# Side-chain preferences of a minibinder against NTF2-related export protein

The minibinder covers a surface of the NTF2-related export protein from Euthyneura that runs along the target's N-terminal helix and extends onto a nearby strand and loop. Variants of this 66-residue binder are ranked below, with each mutant made from the running best and compared with it. All complexes are modelled, and all binding outcomes are predicted from them rather than measured.

Target sequence: MLAEDIKAKSFQATIAAGEFSKLYFETFDKRRQAIIKMYQEKATLVWNGHYVSGADEIMKFFDKLPQSEYTVEGMDTQPILADTVSKGINSIIVTVFGKVKFKESEKKVPESKVFAQTFILSAHDNKWKIDSDNMRFMD

Starting binder: SITIFIPAGTEEEAKEFRIRSFRQFVDGYKQNYLTLDNLRELKEMAEEDPDYRQFLPEIEELLAEA

## 1. I4S

Binder loop residue I4, here changed to serine, only grazes target N126. The predicted effect of I4S on binding, judged against the starting design, is a large reduction. The mutant cannot be placed reliably on the target. With so little direct contact at stake, the isoleucine may instead support the binder's own fold.

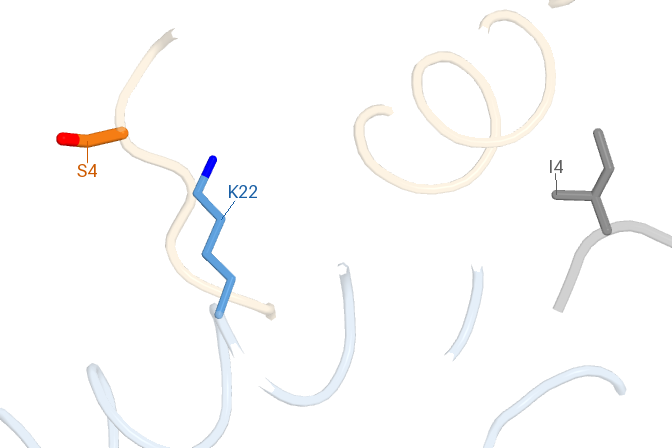
I4S laid onto the earlier pose near target K22, with the old side chain gray, the new one orange and the target residue blue. The close-ups each come from a single predicted structure, whose polar contacts are dashed; a bond that most other predictions lack is treated as absent in the text.

## 2. S21I

S21, on the binder's first helix, lies just within reach of target I15 and E19. With S21I in place, predicted binding rises sharply. Isoleucine packs against both residues, probably filling space beside I15 and the aliphatic stem of E19 that serine leaves open. The swap is carried forward.

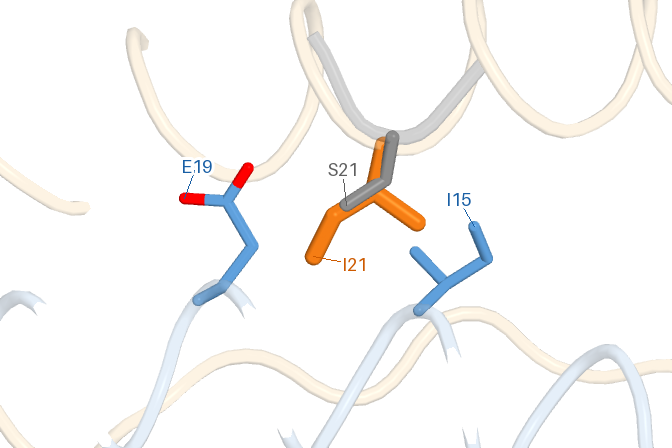
S21I beside target I15 and E19.

## 3. F25R

Arginine replaces F25, which projects from the same binder helix onto target F11, Q12 and I15. The computed result for F25R is much weaker binding. No dependable pose emerges, plausibly because a charged group is costly to bury against this largely nonpolar patch.

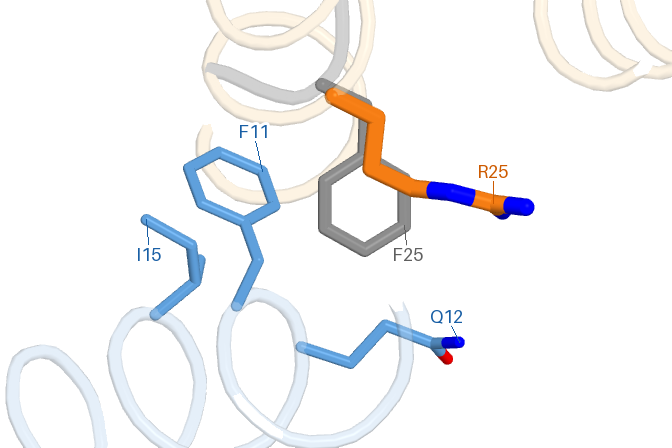
F25R laid onto the earlier pose, with target F11, Q12 and I15.

## 4. Q24W

Binder helix residue Q24 rests against target I15 and hydrogen-bonds to E19. On evaluation, Q24W impairs predicted binding. Tryptophan keeps the I15 contact but loses the hydrogen bond, and binder F5 parts from target N90. Added bulk apparently cannot replace the polar pairing.

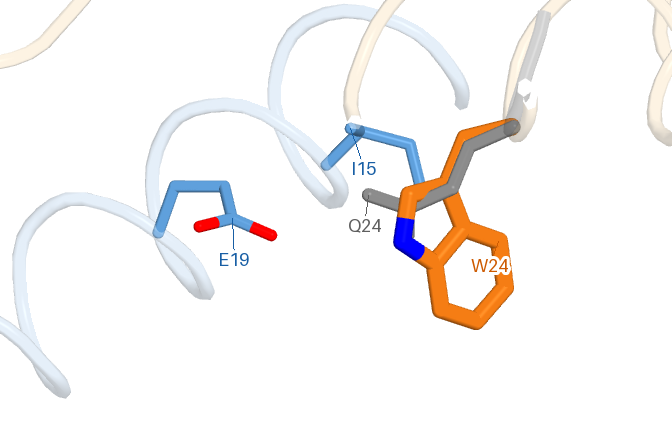
Q24W with target I15 and E19.

## 5. P7W

P7, in the binder's N-terminal loop, nestles against target E19, F20 and L23. Should P7W be adopted, the target is expected to be held more weakly. Tryptophan meets target L23 and M38 but leaves E19 and F20, while binder F5 loses target N90, A123 and N126. The large ring seems to displace the loop.

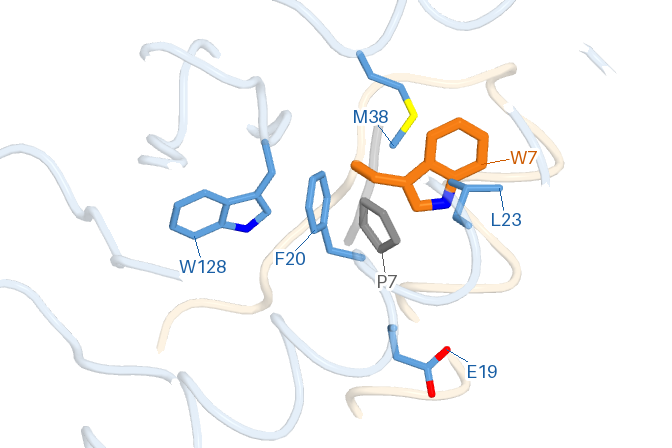
P7W among target E19, F20, L23, M38 and W128.

## 6. L34S

L34, in the loop after the binder's first helix, covers target A8 and F11. Against the running best, the L34S variant loses heavily on predicted affinity. Its position on the target becomes uncertain, suggesting that leucine is a hydrophobic anchor for which a small polar residue cannot substitute.

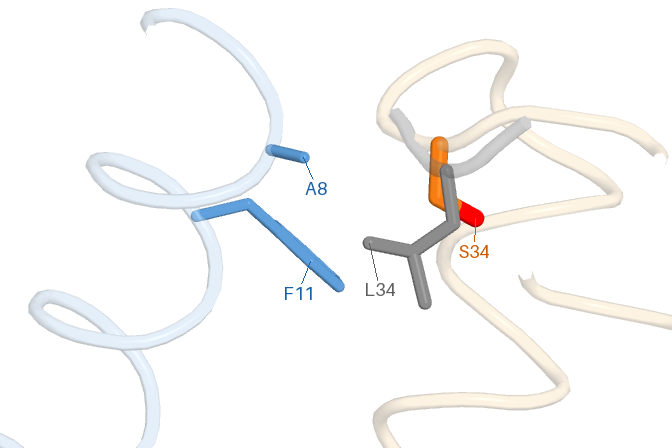
L34S with target A8 and F11.

## 7. Y33G

Glycine replaces the neighbouring binder loop residue Y33, which leans on target F11. The effect of Y33G, judged against the running best, is a reduction in modelled binding. Glycine only brushes target K7 and F11. Lost aromatic packing and a more flexible loop may both contribute.

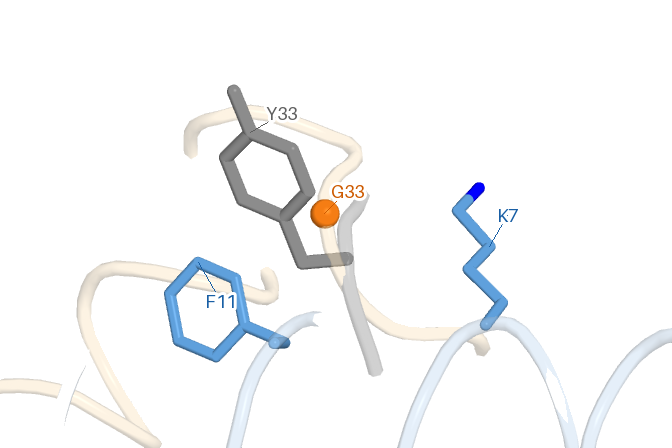
Y33G with target K7 and F11.

## 8. P7N

Asparagine takes the place of the binder's loop proline, which contacts target E19, F20 and L23. With P7N in place, predicted binding falls. Binder N7 and F5 now meet target K127, but F5 loses target N90, and binder I6 loses its backbone hydrogen bonds to target N126 and W128. Together with P7W, this suggests that compact, rigid proline both fits the site and aligns its neighbours.

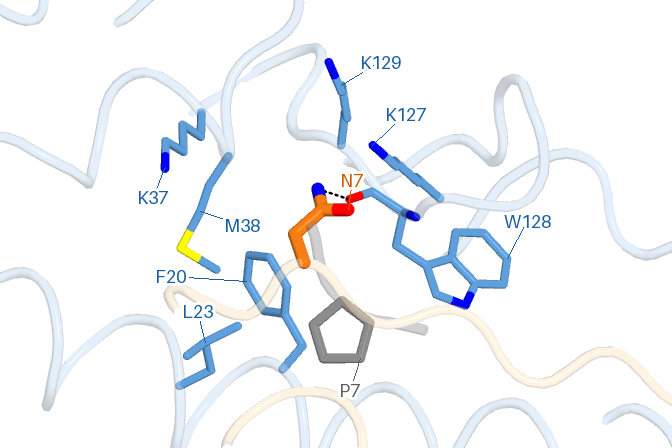
P7N amid target residues including F20, L23, K127 and W128.

## 9. F25M

Methionine replaces binder helix residue F25 over target F11, Q12 and I15. Computed binding for F25M is essentially unaltered, and the running best keeps phenylalanine. Methionine retains Q12 and I15 but not F11. Elsewhere, binder S1 gains a backbone hydrogen bond to target Q12, and binder F5 loses target N90. Read alongside F25R, the result implies that nonpolar bulk matters more here than aromaticity.

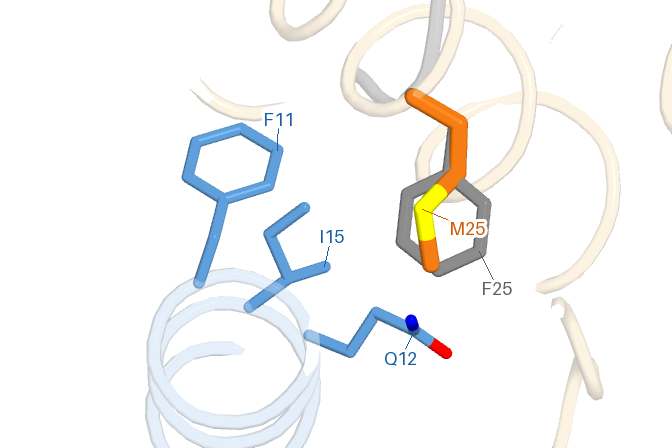
F25M with target F11, Q12 and I15.

## 10. A8L

Binder loop residue A8 sits against target K129. On evaluation, A8L impairs predicted binding. Leucine contacts target K37 and K127 instead, binder S1 gains a backbone hydrogen bond to target K9, and binder F5 loses target N90. The larger nonpolar side chain may fit poorly among these lysines and shift the loop.

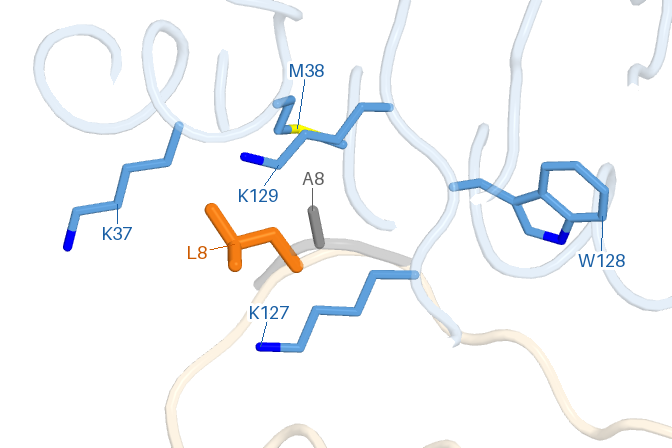
A8L among target K37, M38, K127, W128 and K129.

## 11. A14N

A14, on the binder's first helix, has no persistent contact with the target. Should A14N be adopted, the target is predicted to be held more tightly. Asparagine just reaches target K127, while binder F5 loses target N90. An amide may suit the lysine's surroundings, but so faint a contact hardly explains the gain. The swap joins S21I in the running best.

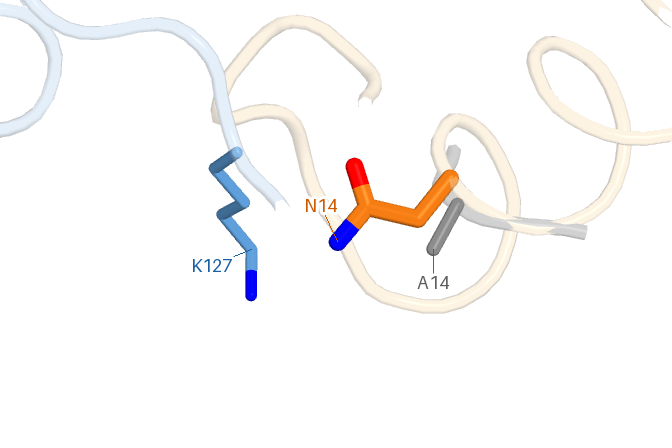
A14N near target K127.

## 12. F5Y

Binder loop residue F5 lies against target A123, N126, K127 and W128, with a backbone hydrogen bond to W128. Against the running best, the F5Y variant roughly ties on predicted affinity and is not retained. Tyrosine loses K127 and the hydrogen bond but preserves the other packing, so either ring appears adequate.

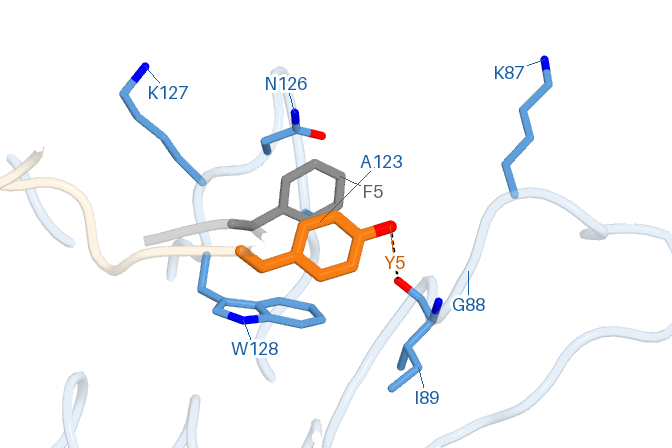
F5Y amid target residues including A123, N126, K127 and W128.

## 13. I2R

Arginine replaces I2, a binder loop residue in glancing contact with target Q12. The predicted effect of I2R on binding is a large reduction. The mutant has no well-defined placement, which that marginal contact does not explain. Like I4, this isoleucine may help organise the binder's N-terminal segment.

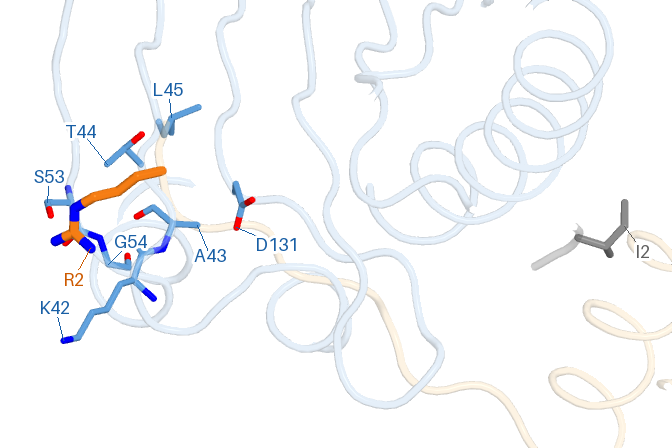
I2R laid onto the earlier pose, with target residues including K42, T44, S53 and D131.

## 14. A8S

In the current running best, binder loop residue A8 lightly touches target L23, K37, M38, K127, W128 and K129. With A8S in place, predicted binding stays about level, and alanine is kept. Serine makes the same light contacts. Given A8L, small size seems more important here than polarity.

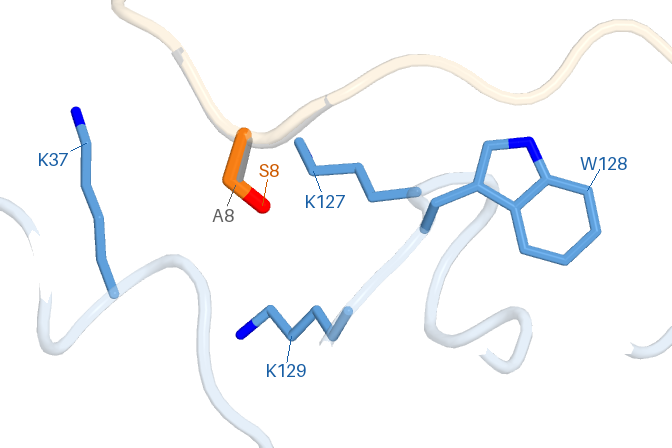
A8S with target K37, K127, W128 and K129.

## 15. G28A

G28, on the binder's first helix, skims target F11. The computed result for G28A is much weaker binding. Alanine packs against F11, but binder F25 and L34 both lose that ring, while binder I6 gains contact with target K127. The added methyl group probably acts as a wedge, holding the larger side chains away from F11.

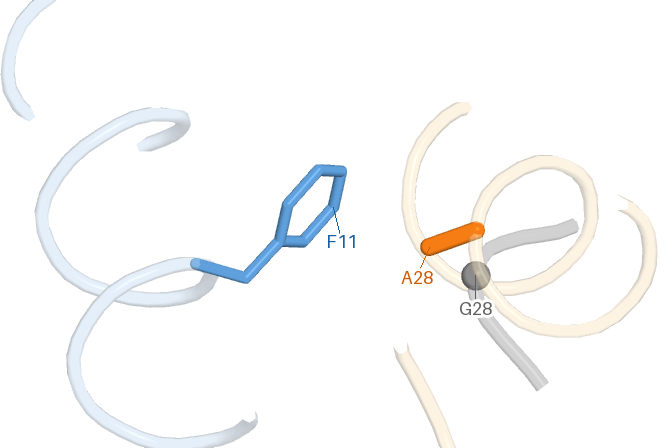
G28A beside target F11.

## 16. S1G

S1, at the tip of the binder's N-terminal loop, makes a backbone hydrogen bond to target Q12. On evaluation, S1G impairs modelled binding. The bond survives and binder I6 gains contact with target K127, so the contacts leave the loss unexplained.

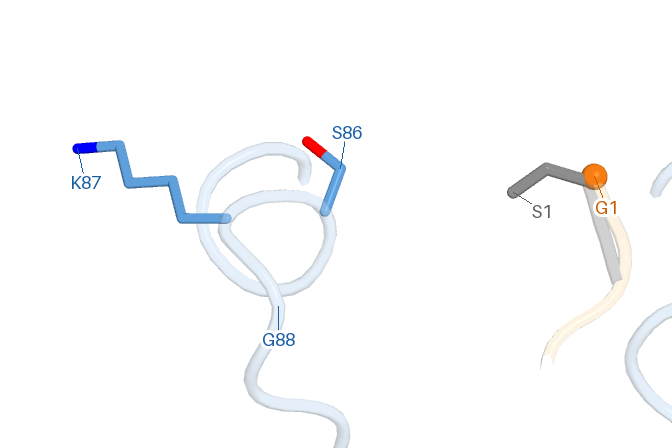
S1G with target S86, K87 and G88.

## 17. I6V

Binder loop residue I6 forms backbone-to-backbone hydrogen bonds with target N126 and W128. Should I6V be adopted, the target is expected to be held more weakly. Valine preserves these bonds, so the contacts offer no explanation, although the shorter side chain may support the loop less well.

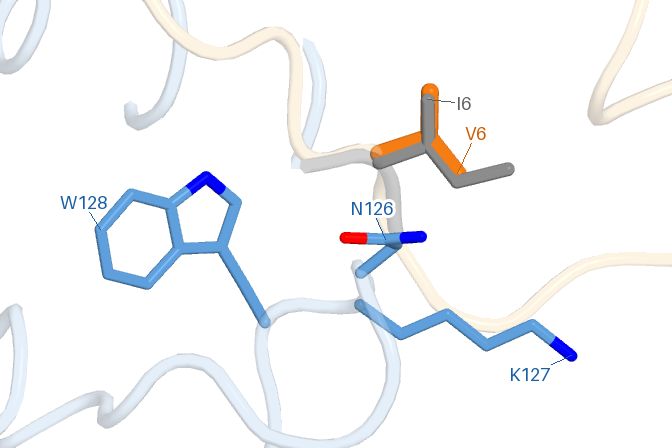
I6V with target N126, K127 and W128.

## What the target wants from a binder

The best design overall is S21I+A14N, which ranks far above the start in predicted binding and has a confidently modelled interface.

Final binder: SITIFIPAGTEEENKEFRIRIFRQFVDGYKQNYLTLDNLRELKEMAEEDPDYRQFLPEIEELLAEA

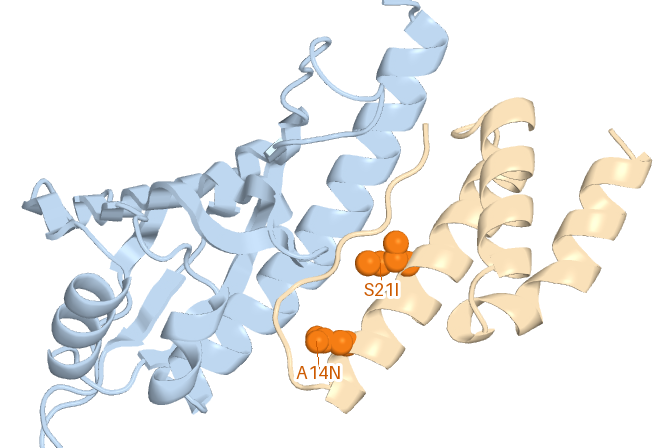
The final complex, with the target pale blue, the binder pale orange and the S21I+A14N side chains as orange spheres.

Along the target's N-terminal helix, the predictions favor close nonpolar coverage of A8, F11 and I15. The binder supplies it through isoleucine at 21, phenylalanine or methionine at 25, tyrosine at 33 and leucine at 34, with glycine at 28 apparently leaving room for the target's ring. Polar partners border this patch: binder Q24 hydrogen-bonds to target E19, and binder R20 and E13, neither varied here, form salt bridges with target E19 and R31, respectively.

Around target N126 to K129, the predictions favor phenylalanine or tyrosine at binder position 5, isoleucine with its backbone pairing at 6, proline at 7, a small residue at 8 and asparagine over alanine at 14. They also favor keeping binder S1, I2 and I4 despite their sparse contacts. The changes they disfavor are arginine at 2 or 25, bulky side chains at 7, 8 or 24, even a methyl group at 28, and small replacements for the large side chains at 4, 33 and 34.